Editing a minibinder against the bacterial toxin RelE

The target, addiction module toxin RelE: MMMKYESTEEFARDYKKLLKKFPSLAEDFEVNKQYRIELFHFQKIDSNSIFEIQGVGNTSDLRFFKVKKFQCKSLKGRGAKSGIRIVYAYSPAEQKITFLEIYYKADQENEDRQRIVNFLSATGELSKK

The starting binder, 69 residues long: QLSPEEEQEEQERREDEEAERLGYTDLDAWLEIFEAIFRHYVENPGPGALREYLRLSREVFPAMLDFFQ

Here is the predicted structure of the unmutated complex.
């Protein structure tokens, strides 16, 4: 099975900023995609790291998730304070993941829910209701 | 009292604080992946389950070793 991946411009900006702080992120991102996100959605194996974001208008066609427990080599040895979070939209019908946000918890406590609202508006998902 | 999103945020904050208090480590995070794979195939036995368990475990293990080098 093949998952399709997209990223928003906002995610790309976040990613570039964090990559400067955490050089290992390019490798870490691919590892966490494979063993957190794909494991959860393809194999249905729950490593207790993928959480549906509540209160944002999830539907059966488009659901929003946050990755916790992201393993970042540049943050290794900081214990549970490693706080890279990834926010994405998942479309089961398209087998597609769109990355919306990546942030470091020390910089930002919670996801920017406005990005989810903007994404839904841009895709026309709000009009389906 | 709290909206569903406020409840989720509060739960996440408590979980993060508890993990920090307990000394949750990168190794714990890696072990949870192995445990999840194992548990999945114990709970969903059938033709090819052992082969898939071994395939996934053999893919994850080098990634974990590389992380700790």
């Amino acid at each position: 099975m093949m998952m399709k991946y997209e990223s928003t411009e906002e995610f790309a900006r976040d990613y570039k900023k964090l990559l400067k702080k955490f050089p290992s992120l390019a490798e870490d991102f691919e590892v966490n995609k494979q063993y957190r996100i794909e494991l959860f959605h393809f194999q249905k194996i729950d490593s207790n790291s993928i959480f549906e974001i509540q209160g944002v208008g999830n539907t059966s066609d488009l659901r929003f998730f946050k990755v916790k427990k992201f393993q970042c080599k540049s943050l290794k040895g900081r214990g549970a304070k490693s706080g890279i979070r990834i926010v994405y939209a998942y479309s089961p019908a398209e087998q597609k993941i769109t990355f919306l946000e990546i942030y470091y918890k020390a910089d930002q406590e919670n996801e920017d829910r406005q990005r989810i609202v903007n994404f839904l508006s841009a895709t026309g998902e709000l009009s389906k209701k | 009292q709290l909206s569903p999103e406020e409840e989720q945020e509060e739960q996440e904050r408590r979980e993060d604080e508890e993990a920090e208090r307990l000394g949750y480590t990168d190794l714990d995070a890696w072990l949870e992946i192995f445990e999840a794979i194992f548990r999945h195939y114990v709970e969903n036995p059938g033709p090819g389950a052992l082969r898939e368990y071994l395939r996934l475990s053999r893919e994850v293990f080098p990634a974990m070793l590389d992380f700790f080098q």

The binder meets RelE with three helices. The first faces a basic patch formed by the target's Lys66, Lys68, Arg85 and Lys105, and extends to Arg113. The second crosses RelE's Gln71, Lys69, Arg36 and the loop around Ser47, while the third lies against its Tyr35, Leu39 and the stretch from Gln71 to Lys76. All structures and binding effects here come from computation, not measurement.

1. The p.Arg39Tyr and p.Phe68Asp variant, built from the starting design, is predicted to be the weaker binder. Arg39 only grazes RelE's Asp46, and tyrosine finds no lasting partner. Asp68 adds a backbone hydrogen bond to target Lys76, but binder Ala29 loses its own to target Arg36. Neither edit can be blamed separately.

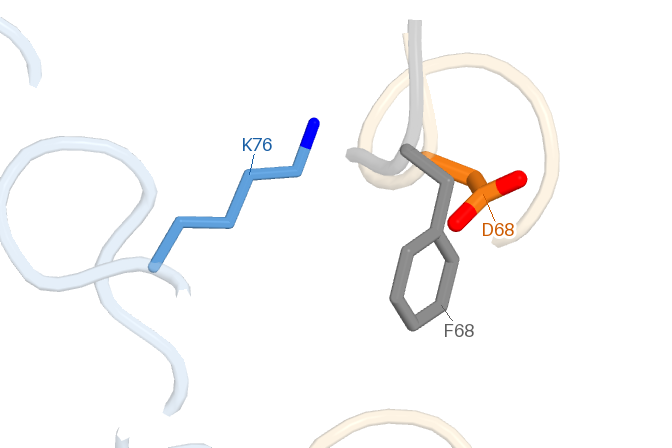
The p.Phe68Asp edit beside RelE's Lys76, with the old side chain gray, the new one orange and target residues blue. Here and below, any dashes link polar atoms that lie close in one sampled model; the discussion ignores those that don't recur across predictions.

2. Once p.Ala29Asp is introduced, the modelled interaction weakens. This second-helix alanine rests on RelE's Gln71 and hydrogen-bonds through its backbone to Arg36. Aspartate instead meets target Lys69, Gly79 and the backbone of Ala80, while binder Glu20 loses its salt bridge to target Lys81. The larger, charged residue may shift how the helix sits.

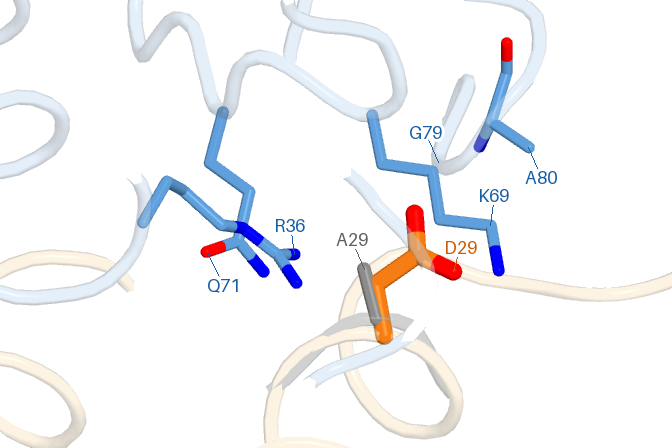
The p.Ala29Asp edit among RelE's Arg36, Lys69, Gln71 and Ala80.

3. The p.Ala19Glu edit is expected to leave the complex about as strong. Faint contact between the first helix and RelE's Ala80 gives way to a salt bridge with Lys69. That lysine already pairs with binder Glu32, so another acid may add little. The starting design remains the running best.

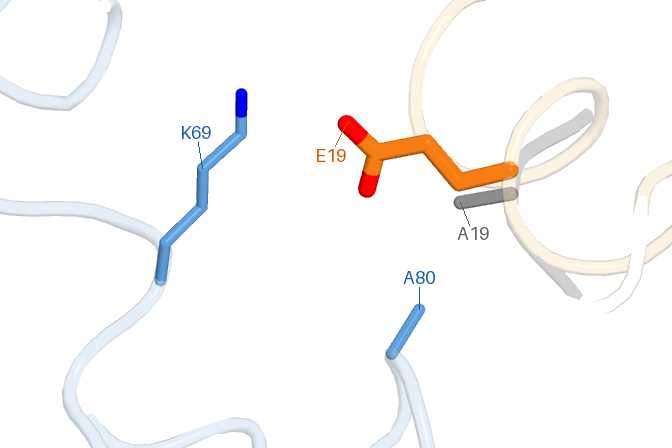
The p.Ala19Glu edit near RelE's Lys69 and Ala80.

4. Under p.Gln8Lys and p.Glu9His, the computed interface becomes weaker. In the first helix, Gln8 hydrogen-bonds to the backbone of RelE's Glu52 and Gln54, whereas lysine hardly reaches Glu52. His9 keeps the contact with target Asn110 and adds a hydrogen bond to Glu111. The lost backbone bonds are a plausible cause, though the edits are not separated.

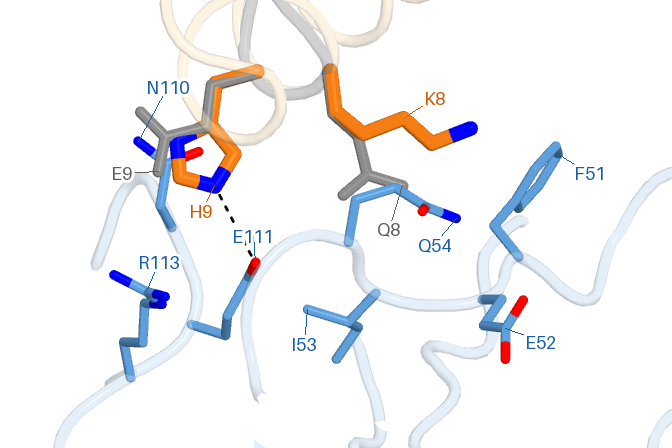
The p.Gln8Lys and p.Glu9His edits with RelE's Glu52, Gln54, Asn110 and Glu111.

5. If p.Glu5Gln and p.Asp26Pro are made, binding is predicted to be better. Gln5 stays against RelE's Arg113 without the former salt bridge. At the start of the second helix, where proline often fits well, Pro26 trades a hydrogen bond to the backbone of target Gly77 for contact with Ala80. Both edits enter the running best.

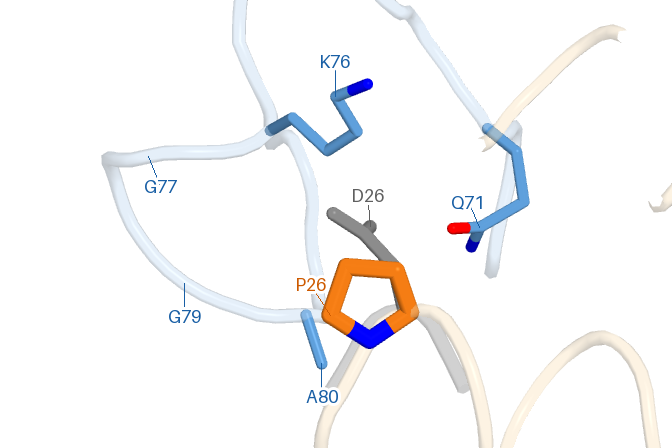
The p.Asp26Pro edit near RelE's Gly77 and Ala80.

6. The p.Pro62Asp variant, built from the new running best, is modelled as the stronger binder and is carried forward. Neither residue holds a contact with RelE, although binder Glu59 now hydrogen-bonds to target Tyr35 through its side chain instead of its backbone. Removing a proline from within the third helix may let that helix form more regularly.

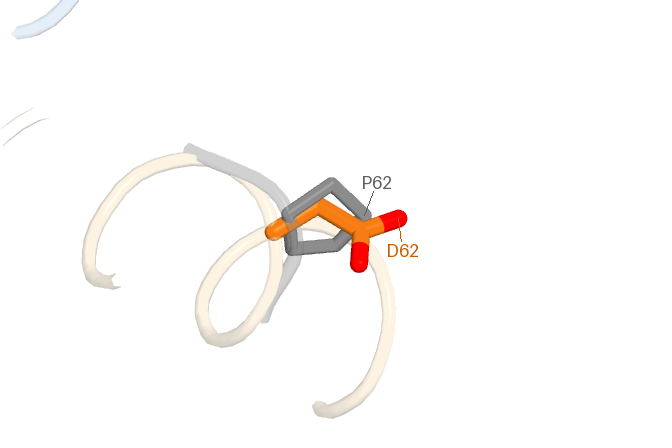
The p.Pro62Asp edit, with no RelE residue near enough to draw.

7. The p.Ile33Tyr edit is expected to weaken the complex. Isoleucine in the second helix leans on RelE's Arg36; tyrosine also reaches Tyr35, Leu39 and Ile45 and hydrogen-bonds to the Tyr35 backbone. Yet binder Ala29 leaves target Gln71, and binder Glu12 loses target Lys105. Making room for the ring may unsettle the rest of the interface.

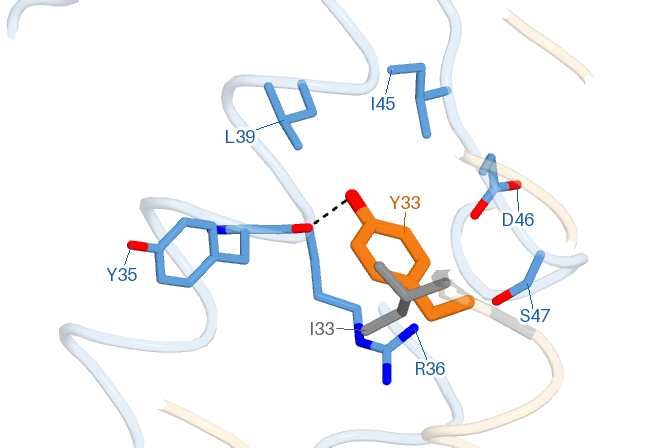
The p.Ile33Tyr edit among RelE's Tyr35, Arg36, Leu39 and Ile45.

8. Under p.Trp30Phe, the predicted interface becomes weaker. The second-helix tryptophan lies against RelE's Gln71, which phenylalanine only brushes. The smaller ring probably cannot cover the same surface.

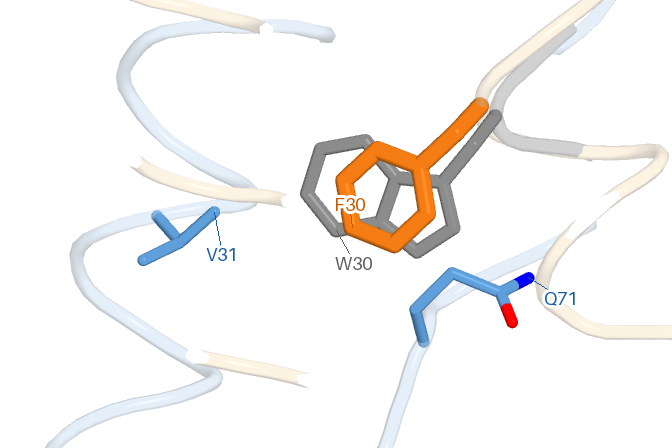
The p.Trp30Phe edit near RelE's Val31 and Gln71.

9. If p.Glu59Met is made, binding is expected to be comparable, and the edit is not kept. Both residues sit against RelE's Tyr35 from the third helix, with a backbone hydrogen bond replacing glutamate's side-chain bond. Covering the ring seems to matter more than charge.

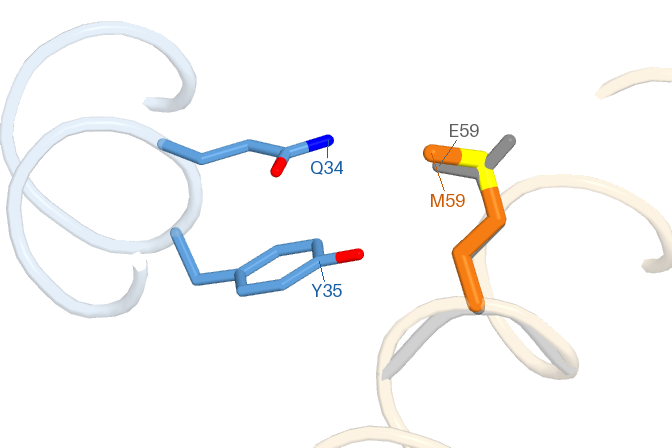
The p.Glu59Met edit beside RelE's Gln34 and Tyr35.

10. The p.Pro26Glu and p.Ile33Tyr variant is computed to be a weaker binder than the running best. Pro26 now only skims RelE's Gln71 and Lys76, while glutamate contacts Lys76 and bonds to the Gly77 backbone. Tyr33 again spreads beyond target Arg36, and binder Ala29 again loses Gln71. The glutamate does not appear to offset the tyrosine's cost.

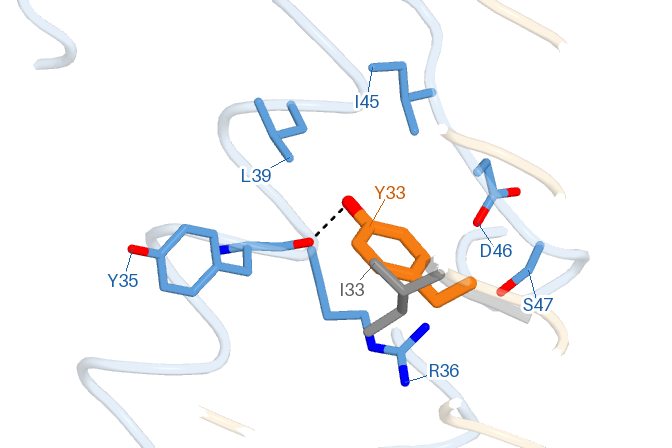
The p.Ile33Tyr edit with RelE's Tyr35, Arg36, Leu39 and Ile45.

11. Once p.Glu32Phe and p.Ala36Arg are introduced, the predicted interaction weakens sharply. Phe32 gives up the salt bridge to RelE's Lys69 and lies against Ser47 and Asn48. Arg36 swaps alanine's contact with target Ser47 for a hydrogen bond to the Asp46 backbone. Lost charge pairing and crowding between the second helix and this loop could both contribute.

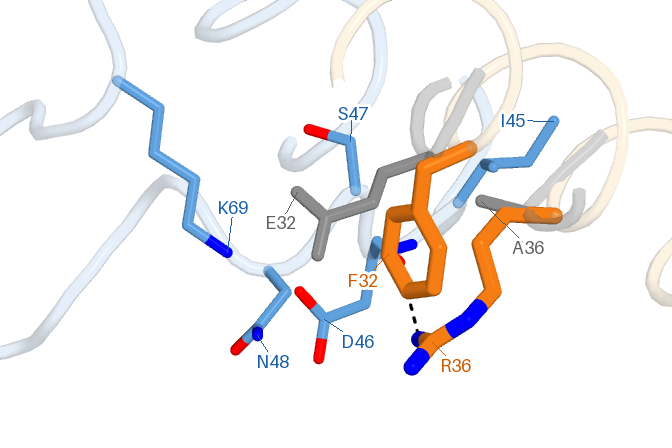
The p.Glu32Phe and p.Ala36Arg edits with RelE's Asp46, Ser47, Asn48 and Lys69.

12. On its own, p.Ala36Met is expected to weaken the complex greatly. Methionine touches RelE's Asp46 as well as Ser47, while binder Glu59 loses its hydrogen bond to target Tyr35. Together with the arginine variant, this suggests that only a small side chain fits comfortably against the loop.

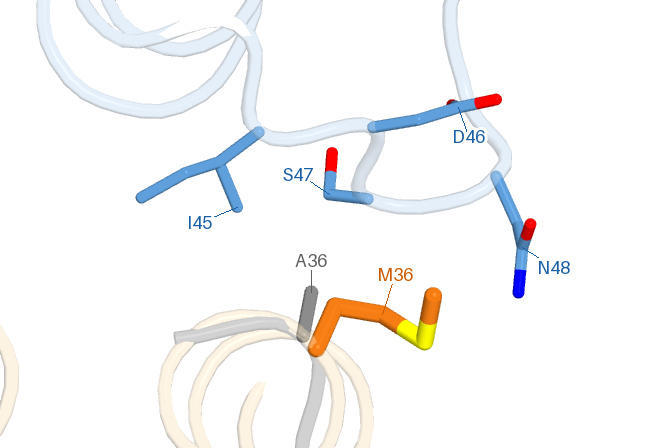
The p.Ala36Met edit beside RelE's Asp46 and Ser47.

13. Under p.Tyr24Lys and p.Phe68Thr, the modelled interface becomes weaker. Tyr24, in a binder loop, rests on RelE's Lys69 and Ala80; lysine offers just a backbone-to-backbone hydrogen bond with Ala80. Binder position 68 remains marginal to target Lys76 either way. Losing the tyrosine ring is the likelier cause, though it is not isolated.

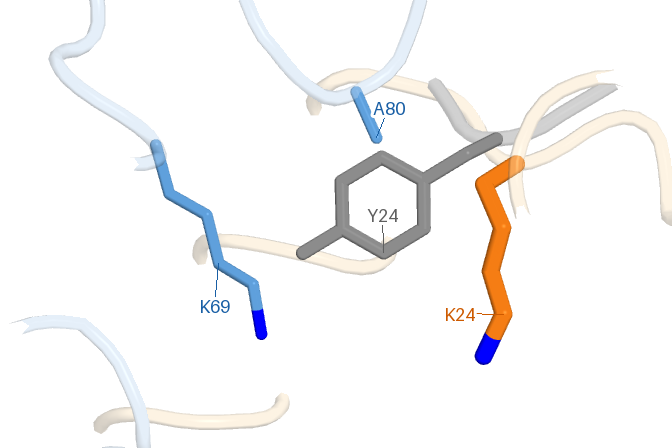
The p.Tyr24Lys edit near RelE's Lys69 and Ala80.

14. If p.Glu12Asp and p.Trp30Thr are made, binding is predicted to be poorer. Glu12 forms salt bridges with RelE's Lys66, Lys68, Arg85 and Lys105, but the shorter aspartate keeps only Lys66 and Lys68. Thr30 replaces the ring's contact with target Gln71 with a hydrogen bond. Either loss of reach could matter.

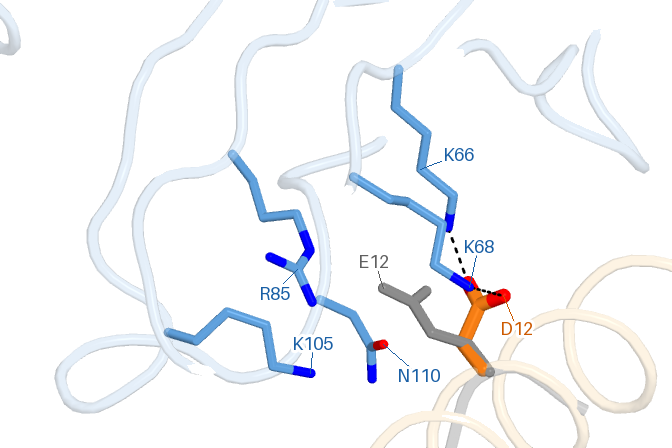
The p.Glu12Asp edit among RelE's Lys66, Lys68, Arg85 and Lys105.

15. The p.Gln5Glu and p.Glu32Trp variant is computed to be a far weaker binder than the running best. Glu5 regains its salt bridge to RelE's Arg113. Trp32 lies against target Lys69 but cannot pair with its charge, a loss shared with the earlier phenylalanine variant and a possible reason for the drop.

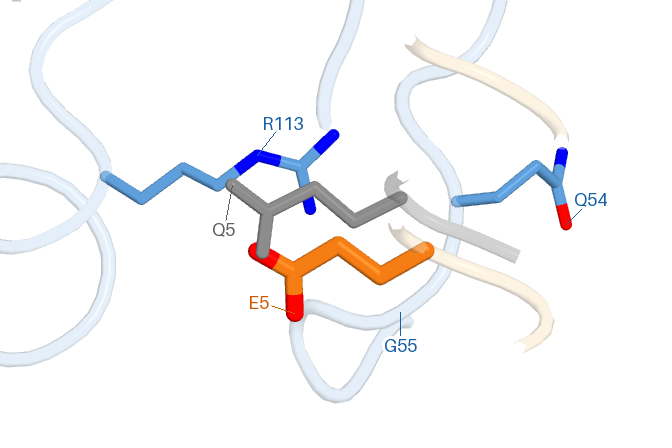
The p.Gln5Glu edit near RelE's Gln54, Gly55 and Arg113.

16. Once p.Gln5Glu is introduced alone, the predicted interaction weakens. Glutamate keeps the contact with RelE's Arg113 and adds a salt bridge, so the contacts do not explain the result. It does support a role for Gln5 in the fifth variant's gain, and suggests that Trp32 deepens the loss in the previous one.

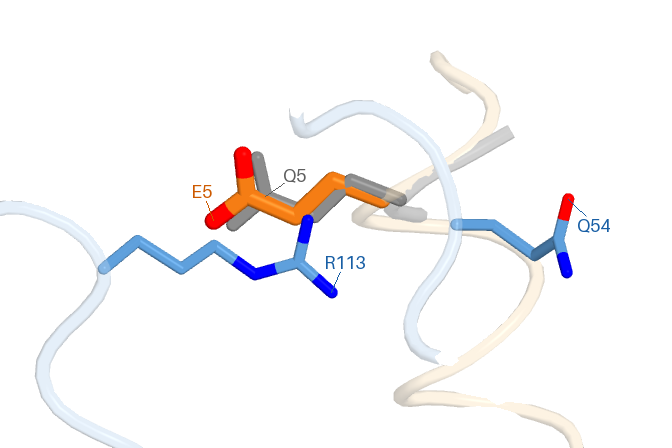
The p.Gln5Glu edit beside RelE's Gln54 and Arg113.

17. Together, p.Gln8Glu and p.Arg13Lys are expected to leave the complex's strength roughly unchanged, and neither is kept. Glu8 loses the bond to RelE's Glu52 backbone, holds the one to Gln54, and turns a hydrogen bond with Arg113 into a salt bridge, perhaps an even trade. Lys13 gives up only a fleeting contact with target Glu109.

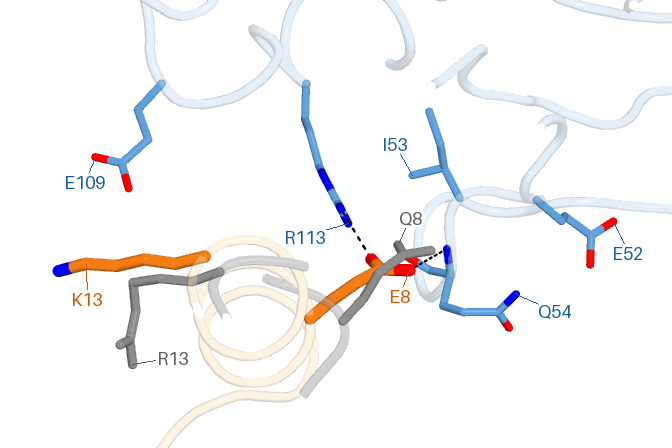
The p.Gln8Glu and p.Arg13Lys edits with RelE's Glu52, Gln54, Glu109 and Arg113.

18. Under p.Gln5Glu and p.Glu59Met, the computed interface becomes weaker. Glu5 again pairs with RelE's Arg113, and Met59 stays on target Tyr35, bonding through its backbone. Given how each edit fares alone, Glu5 probably accounts for the decline.

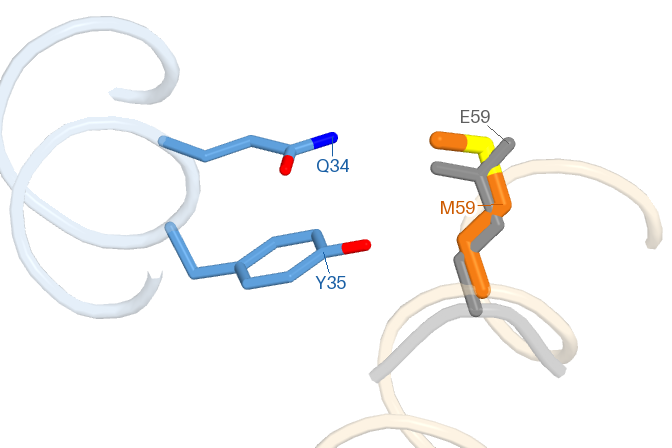
The p.Glu59Met edit with RelE's Gln34 and Tyr35.

19. If p.Gln8Arg is made, binding is expected to be poorer. Arginine loses glutamine's hydrogen bonds to RelE's Glu52, Gln54 and Arg113, and puts a positive charge beside that same Arg113. Lost bonds and repulsion are the likely reasons, consistent with the earlier lysine and glutamate variants.

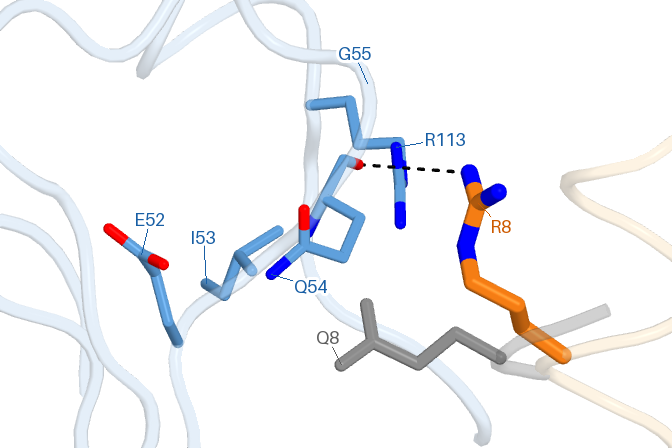
The p.Gln8Arg edit among RelE's Glu52, Gln54 and Arg113.

The best design overall is the sixth variant, carrying p.Glu5Gln, p.Asp26Pro and p.Pro62Asp. It is predicted to bind better than the start, and its interface is modelled with confidence.

Its sequence: QLSPQEEQEEQERREDEEAERLGYTPLDAWLEIFEAIFRHYVENPGPGALREYLRLSREVFDAMLDFFQ

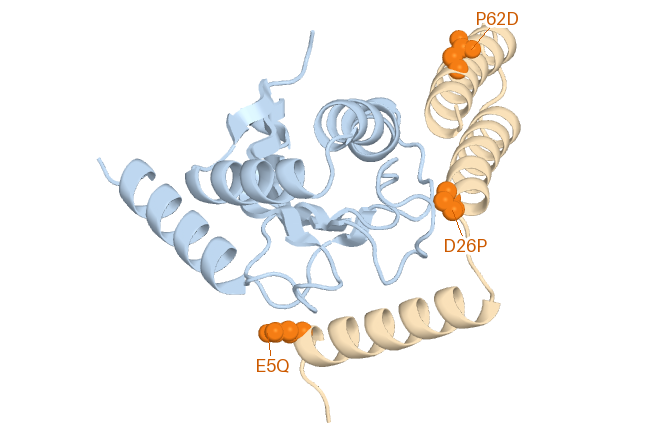
The final complex, with RelE pale blue, the binder pale orange and side chains that differ from the start as orange spheres.

So what does RelE want from a binder? Along the first helix, the predictions favor acids facing the basic patch: Glu12, with its long reach, supported by Glu15 and Asp16. Near the target's Arg113, they prefer glutamine to glutamate at binder position 5, and glutamine or glutamate to a positive residue at position 8.

In the binder's middle, they favor a small Ala29 and especially Ala36, a broad Trp30, and isoleucine over tyrosine at position 33. Paired edits also point toward keeping Tyr24, Pro26 and the Glu32 that meets RelE's Lys69. In the third helix, the favored design has aspartate in place of proline at 62, keeps Leu56, Val60 and Phe67 against the target, and accepts glutamate or methionine at 59. Above all, the predictions advise against added bulk where the second helix meets RelE, even when it brings new contacts.